The target was indolepyruvate ferredoxin oxidoreductase subunit alpha from Ahrensia kielensis.

Target sequence: MALVIISPCLDIKDGICTTSCPVDCIYEGERMFYIHPTECIECGMCETICPVDAIRYDDEVPQGEEEFAALNDTVFRGVDGSLNEPGGWKKGQKPLSDPQKLKSLTEK

Starting antibody Fv, with heavy and light chains each numbered sequentially: VH: EVQLQQSGPELVKPGASVKMSCKASGYTFTKSIMHWVKQKPGQGLEWIGYIFPYNGETKYNEKFKGKATLTSDKSSSTAYMELSSLTSEDSAVYYCARLGRFGYWGQGTLVTVSA VL: DIVMTQSPATLSVTPGDRVSLSCRASQSVNSKLHWYRQKSHESPRLLIKYANMLQSGIPSRFSGSGSGSDFTLSINSVEPEDVGVYYCQNGYNNSFTFGSGTKLEIK

Predicted starting complex, target first:
């Protein structure tokens, strides 16, 4: 159980959610932020303060957002499928590379 | 089973203060925001504020700043609310609750302010 | 603060009636609108979250709709057990306010 960032964050990247996270489990990507699936403690502070309603509990994701929600796991997976645990986000570190799936979800 | 057990009713005089408690069980107290809500007899619900026990962060409804003070004790899994400078307008049932997520509410603490 | 306006204040109905309860926010709350019912002498109970997500154990005759600033709670066939006061509550942008409530009663 964790919180997940979904499509309203895409190309907005407000970032106020990172200031609320007590364990620094929200990571900057190229086009959106991502919440680490096992570092998250499920407190909900980020969902409470997000100005674009881009954060949900992973069991309360709106219909049609399921594949966006899954990117919060995919972005932390290596080619071998292992889950990377970076140990907390620091402002200014290099953005994570967005998953390739994000491009296919956003094609027009 | 999640439970929010609130302290018993209080009969207090105008100008005094009162501190009530909300003991949580059945979940990890520090991982969830605790809200407080006021309900005057026969009236609606009014949000007072919240506390996040993990780090002690609070937020208050502007109307209750200076009136209500929210604290918590991690070791006892208990949230507290203190109301100061009581008047008859403070006579109400006060609830602790996990709003929006899970929807758990305490049974309420009745505060009666009487001269 | 976001003001939540509920109408009507009181709704008197006959069992079996279809009813709709209105909640209007003073500004957009996106989908962060939740509905509670409070029966006499009880704590409120969560019915619907995020405007339309029916909670476990709540009868399917209840439904919610709307987004932005206008929301509706519907009961498609009122039962006597549905009497109580219904509150909407916004959770948008670290803000929490309740509507004034709609009292549902049986004639």
């Amino acid at each position: 159980m964790a919180l997940v960032i979904i499509s309203p964050c895409l190309d907005i990247k407000d970032g106020i959610c990172t200031t609320s996270c007590p364990v620094d489990c929200i990571y900057e990507g190229e086009r959106m932020f991502y919440i680490h699936p096992t570092e998250c403690i499920e407190c909900g502070m980020c969902e409470t303060i997000c100005p674009v309603d881009a954060i949900r509990y992973d069991d309360e994701v709106p219909q049609g957002e399921e594949e966006f929600a899954a990117l919060n796991d995919t972005v932390f997976r290596g080619v071998d499928g292992s889950l990377n645990e970076p140990g907390g986000w620091k402002k200014g570190q290099k953005p994570l590379s967005d998953p390739q799936k994000l491009k296919s979800l956003t094609e027009k | 089973e999640v439970q929010l057990q609130q302290s018993g009713p209080e009969l207090v005089k105008p100008g005094a203060s009162v501190k009530m408690s909300c003991k949580a069980s059945g979940y990890t107290f520090t991982k969830s925001i605790m809200h407080w809500v006021k309900q005057k007899p026969g009236q609606g619900l009014e949000w007072i504020g919240y506390i996040f026990p993990y780090n002690g962060e609070t937020k208050y409804n502007e109307k209750f700043k200076g009136k209500a003070t929210l604290t918590s004790d991690k070791s006892s899994s208990t949230a507290y609310m203190e109301l100061s400078s009581l008047t008859s307008e403070d006579s109400a049932v006060y609830y602790c609750a996990r709003l929006g997520r899970f929807g758990y509410w305490g049974q309420g603490t009745l505060v009666t302010v009487s001269a | 603060d976001i003001v939540m306006t509920q109408s009507p204040a009181t709704l008197s109905v006959t069992p079996g009636d279809r009813v709709s309860l209105s909640c209007r926010a003073s500004q957009s709350v996106n989908s962060k609108l939740h509905w509670y019912r409070q029966k006499s002498h009880e704590s409120p109970r969560l019915l619907i979250k995020y405007a339309n997500m029916l909670q476990s154990g709540i009868p399917s005759r209840f439904s919610g709709s709307g987004s932005g600033s206008d929301f509706t709670l519907s009961i498609n066939s009122v039962e006597p057990e549905d009497v109580g006061v219904y509150y909407c509550q916004n959770g948008y942008n670290n803000s929490f306010t309740f509507g004034s409530g709609t009292k549902l009663e049986i004639k």

All structures and outcomes came from comparing computed predictions, and none was measured.

The first trial combined heavy F52W with light Y92M. Heavy Phe52 had rested against target Pro22, Cys43 and Met45, and light Tyr92 had hydrogen-bonded to the target's Pro51 backbone. The pair yielded a looser predicted binder. Tryptophan reached the same partners, while methionine touched Pro51 without bonding to it. Either the added bulk or the missing hydroxyl could have been responsible.

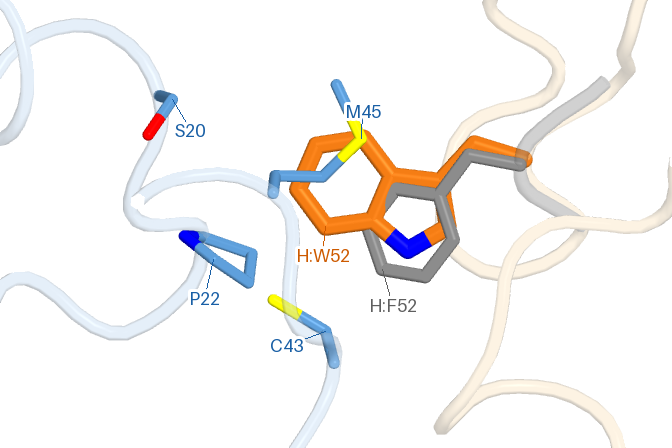
Heavy F52W, with the old side chain in gray, the new in orange, and target Ser20, Pro22, Cys43 and Met45 in blue. Here and below, any dashes link polar atoms that lie close in one sampled model; the text goes by what most predictions agree on, which may be fewer bonds.

Heavy R101L and light K32H replaced residues that had formed salt bridges with target Asp59 and Glu47, respectively. Once they were made, the modelled interaction was severely undermined. The binder could not be placed reliably, so its new contacts were unknown, but removing two positive charges from beside acidic residues was a plausible cause.

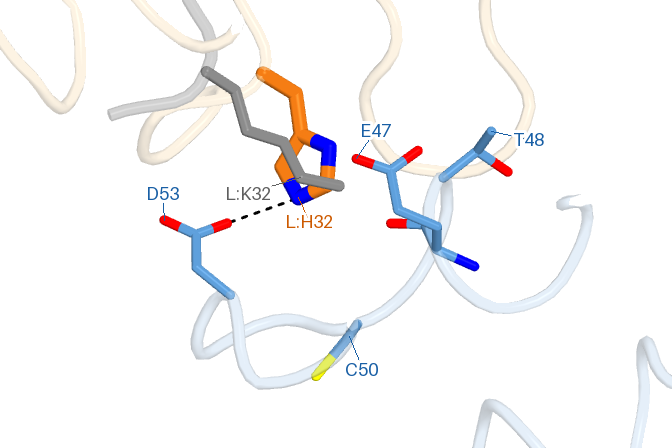
Light K32H, shown with target Glu47, Thr48, Cys50 and Asp53.

In light N30R/K32F, both old residues had touched target Asp53, and the lysine had also held target Glu47 by its side chain and backbone. The pair was predicted to be strongly affinity-reducing. Arginine bonded to the target's Pro51 backbone, but phenylalanine merely lay against Glu47, Thr48 and Asp53. Covering carboxylates with an uncharged ring was probably costly.

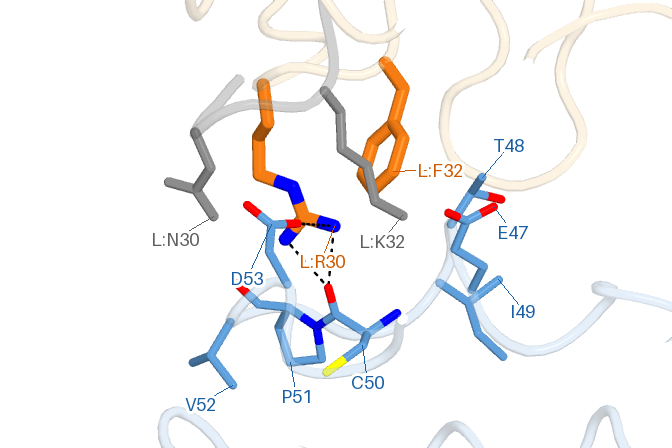
Light N30R/K32F, shown with the target stretch from Glu47 to Asp53.

Light G91Y/S95T changed a glycine that had grazed target Thr48 and a serine with no stable contact. This yielded a tighter predicted binder, which replaced the starting design as the reference. Light Tyr91 hydrogen-bonded to target Glu47 and packed against it and Thr48, while light Asn94 gained a bond to target Thr48. The tyrosine probably filled unused space, although it was not tested apart from the threonine, which made no lasting contact.

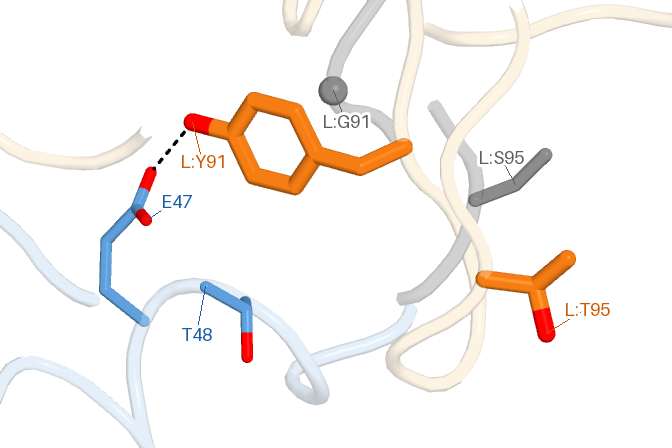
Light G91Y/S95T, shown with target Glu47 and Thr48.

Light S31T/Y91T/N94L altered residues that had hydrogen-bonded to target Asp53, Glu47 and Thr48, respectively. With these mutations, the computed interaction was weakened. Light Thr31 still bonded to Asp53, but light Thr91 only brushed Thr48, and light Leu94 lay against target Ile49. The new packing apparently did not repay the loss of a ring and two hydrogen bonds.

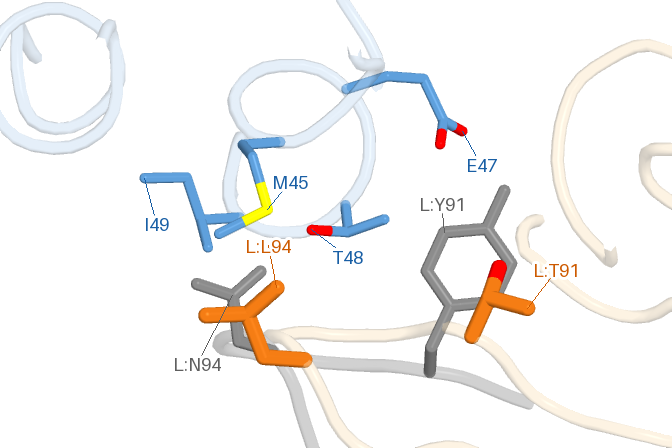
Light Y91T/N94L, shown with target Met45, Glu47, Thr48 and Ile49.

Heavy Y50T/F52H and light Y50I came next. Both heavy rings had contacted target Met45, while the light tyrosine had engaged target Glu47 and Arg56. The prediction marked the set as sharply affinity-reducing. Neither new heavy residue held Met45, and the isoleucine kept only Arg56. Aromatic rings pack well around methionine, so losing that enclosure may have contributed.

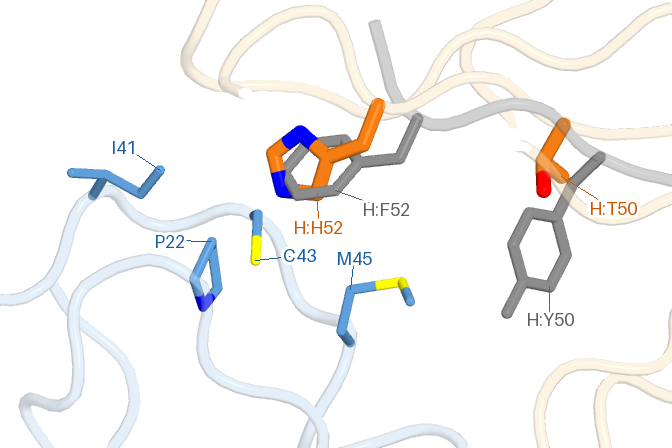
Heavy Y50T/F52H, shown with target Pro22, Ile41, Cys43 and Met45.

Light Y50E/Y91W exchanged two tyrosines that had both hydrogen-bonded to target Glu47. Applied to the reference, it yielded a far looser predicted binder. No dependable arrangement of the complex emerged, leaving only conjecture: glutamate might have repelled the acidic surface, and tryptophan might have fitted poorly.

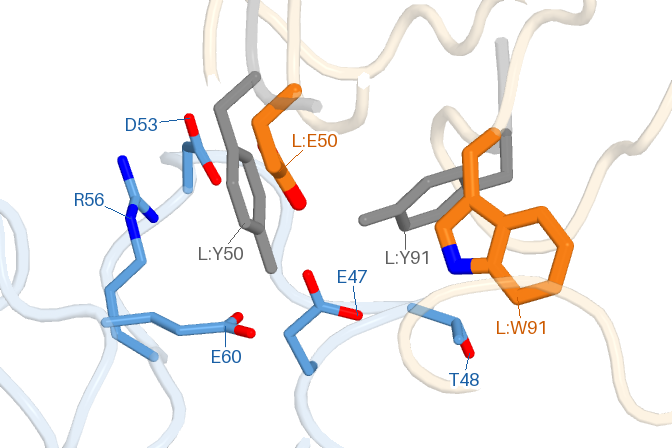
Light Y50E/Y91W, shown with target Glu47, Thr48, Asp53, Arg56 and Glu60.

Heavy K31L/R101Q replaced a lysine lying against target Ile41 and an arginine salt-bridged to target Glu42 and Asp59. Once both were changed, the predicted interaction was undermined. Leucine retained Ile41, while glutamine touched target Tyr57 and hydrogen-bonded to Asp59. A neutral amide was probably a poor substitute for the two charge pairs.

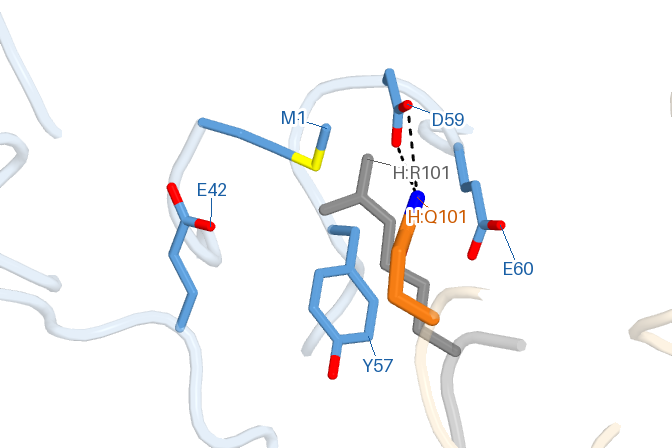
Heavy R101Q, shown with target Glu42, Tyr57, Asp59 and Glu60.

Light N30R/Y50N/Y92K changed two residues at the fringe of the interface, along with the tyrosine that had engaged target Glu47 and Arg56. It was computed to be strongly affinity-reducing. Light Arg30 gained a salt bridge to target Asp53, but light Asn50 and Lys92 hardly reached the target, and light Lys32 traded two backbone bonds for salt bridges. Extra charge pairing seemingly could not replace the ring and those bonds.

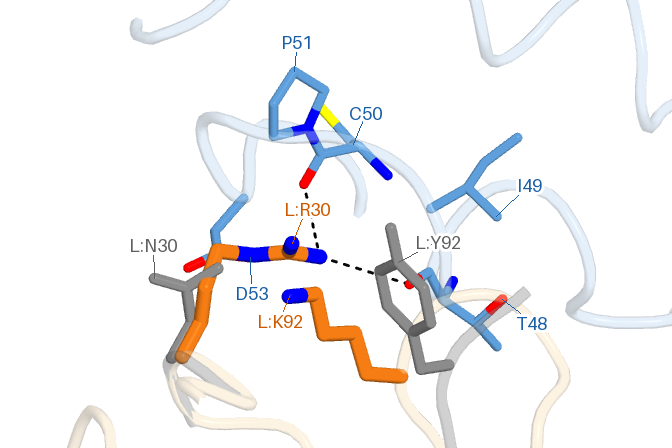
Light N30R/Y92K, with the old binder laid onto the new pose, shown with target Thr48, Cys50, Pro51 and Asp53.

In light S31R/N94G, the serine had hydrogen-bonded to target Asp53 and the asparagine to target Thr48. The resulting binder was predicted to be about equivalent to the reference, which was retained. Arginine sat near the like-charged target Arg56, and glycine made only glancing contact. The contacts did not explain why this cost so little.

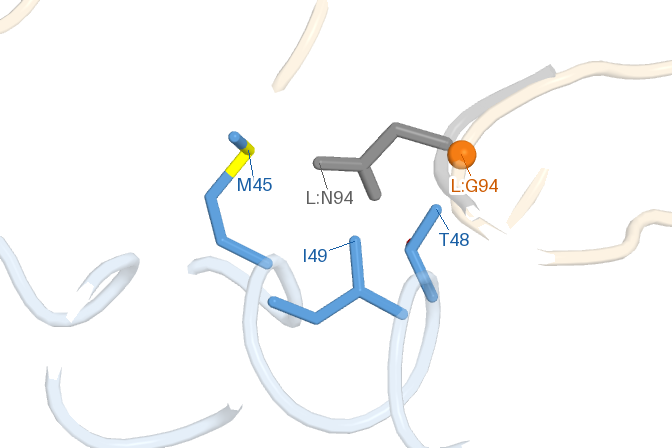
Light N94G, shown with target Met45, Thr48 and Ile49.

Heavy I33P/G100Q replaced an isoleucine touching target Met45 and a glycine without a steady partner. With both in place, the modelled interaction was strengthened, and this design became the reference. Proline kept the Met45 contact, and glutamine reached target Thr48. The added side chain may have helped, as may a loop stiffened by proline, but their effects were not separated.

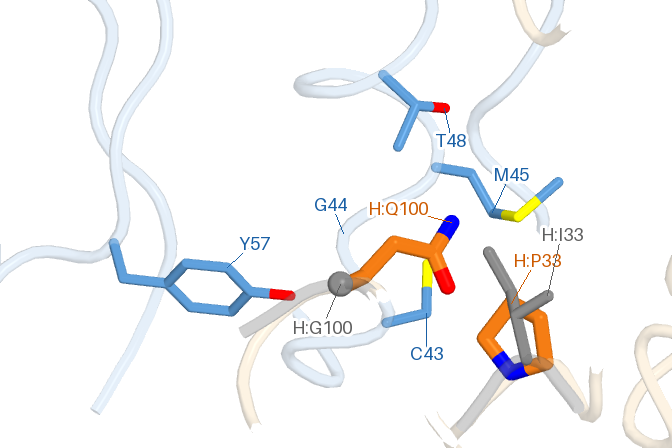
Heavy I33P/G100Q, shown with target Cys43, Met45, Thr48 and Tyr57.

Heavy K31N/G103D was combined with light F96Y. The lysine had touched target Ile41 and the phenylalanine target Thr48, while the glycine had no regular contact. The set was predicted to be affinity-enhancing and was carried into the reference. Asparagine kept Ile41, tyrosine only skimmed Thr48, and aspartate found no steady partner. Elsewhere, heavy Pro33 reached target Cys43, heavy Gln100 bonded to target Tyr57, and light Lys32 formed a salt bridge with target Glu47, although other contacts disappeared. The benefit therefore seemed indirect.

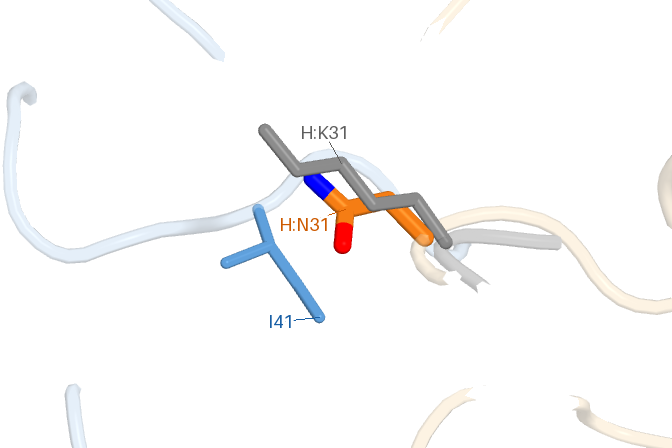
Heavy K31N, shown with target Ile41.

Heavy F52V/Y54T exchanged two rings that together had covered target Pro22, Val23, Ile41, Cys43 and Met45. It yielded a looser binder in the prediction. Valine retained only Met45, and threonine only Pro22 and Ile41. The shorter side chains probably covered too little of this hydrophobic patch.

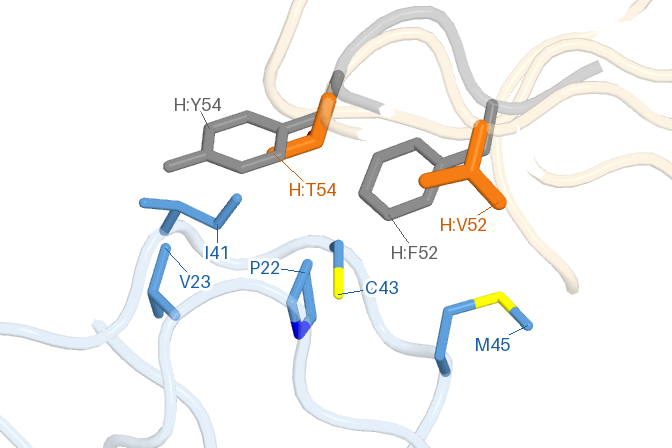
Heavy F52V/Y54T, shown with target Pro22, Val23, Ile41, Cys43 and Met45.

In light N30V/K49N, the old asparagine had bonded to the target's Pro51 backbone, and the framework lysine had formed a salt bridge with target Glu60. Once these were replaced, the computed interaction was weakened. Valine rested against target Asp53, and light Asn49 offered Glu60 a hydrogen bond. Heavy Pro33 and Phe52 also lost target Met45, suggesting that weaker polar anchoring had shifted the wider fit.

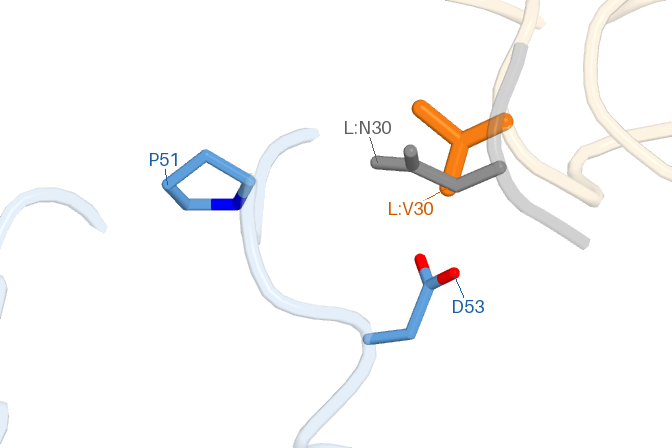
Light N30V, shown with target Pro51 and Asp53.

Heavy L99K was paired with light Y50F. The leucine had made only faint contacts, whereas the tyrosine had touched target Glu47 and Arg56 and hydrogen-bonded to target Glu60. The pair was predicted to be affinity-reducing. Lysine gained a salt bridge to target Glu42, but phenylalanine lost the Glu60 bond and the Glu47 contact, and heavy Gln100 lost its bond to Glu47. These losses may have outweighed the new charge pair.

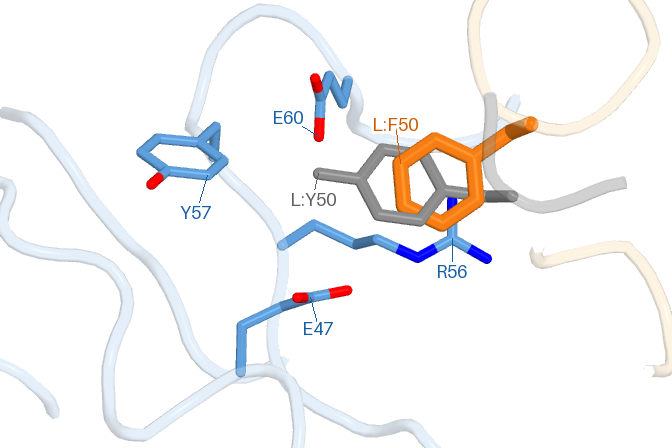
Light Y50F, shown with target Glu47, Arg56, Tyr57 and Glu60.

Heavy R101I came with light Y50N/Y96W. Heavy Arg101 and light Tyr50 had both held target Glu60, while light Tyr96 had grazed target Thr48. Together the mutations yielded a looser predicted binder. Tryptophan packed against Thr48 and asparagine still bonded to Glu60, but isoleucine kept only target Tyr57, and heavy Gln100 lost both its hydrogen bonds. Removing the arginine's charge and the broad ring of light Tyr50 probably contributed.

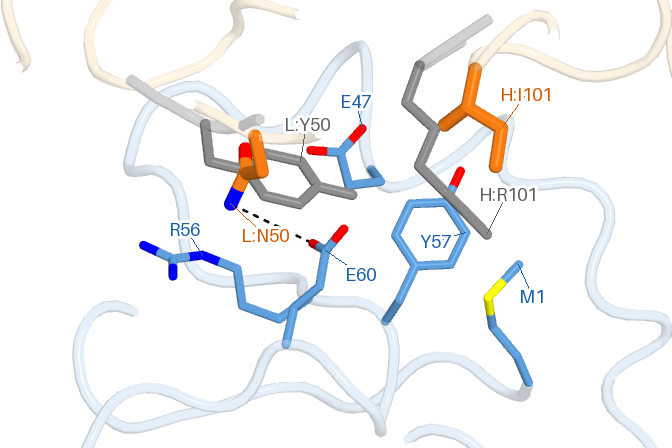
Heavy R101I and light Y50N, shown with target Glu47, Arg56, Tyr57 and Glu60.

The best design carried heavy K31N/I33P/G100Q/G103D and light G91Y/S95T/F96Y. It was predicted to bind far better than the starting design, with a confidently modelled interface.

Final sequence: VH: EVQLQQSGPELVKPGASVKMSCKASGYTFTNSPMHWVKQKPGQGLEWIGYIFPYNGETKYNEKFKGKATLTSDKSSSTAYMELSSLTSEDSAVYYCARLQRFDYWGQGTLVTVSA VL: DIVMTQSPATLSVTPGDRVSLSCRASQSVNSKLHWYRQKSHESPRLLIKYANMLQSGIPSRFSGSGSGSDFTLSINSVEPEDVGVYYCQNYYNNTYTFGSGTKLEIK

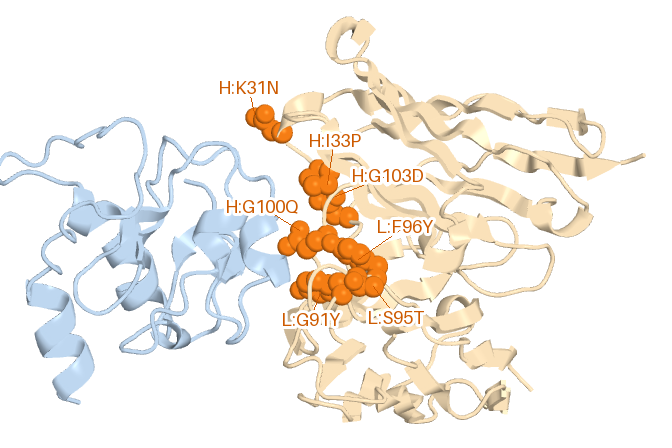
The whole final complex, with the target in pale blue, the binder in pale orange, and side chains that differ from the start as orange spheres.

Overall, the predictions favored aromatic residues at heavy 50, 52 and 54 to cover target Pro22, Val23, Ile41, Cys43 and Met45. Opposite target Glu47, Asp53 and Glu60, they favored positive charges at light 32, light 49 and heavy 101. Tyrosines at light 50 and 91 and glutamine at heavy 100 combined packing with hydrogen bonds around target Glu47, Thr48, Tyr57 and Glu60, while light 31 and 94 appeared more tolerant of change.

The predictions disfavored shrinking those rings or neutralizing those charges, and new salt bridges did not rescue designs that gave up light Tyr50. Because every trial changed several residues, these preferences remained inferences. The favored designs kept the aromatic and charged anchors and placed side chains where glycines had left room beside the target.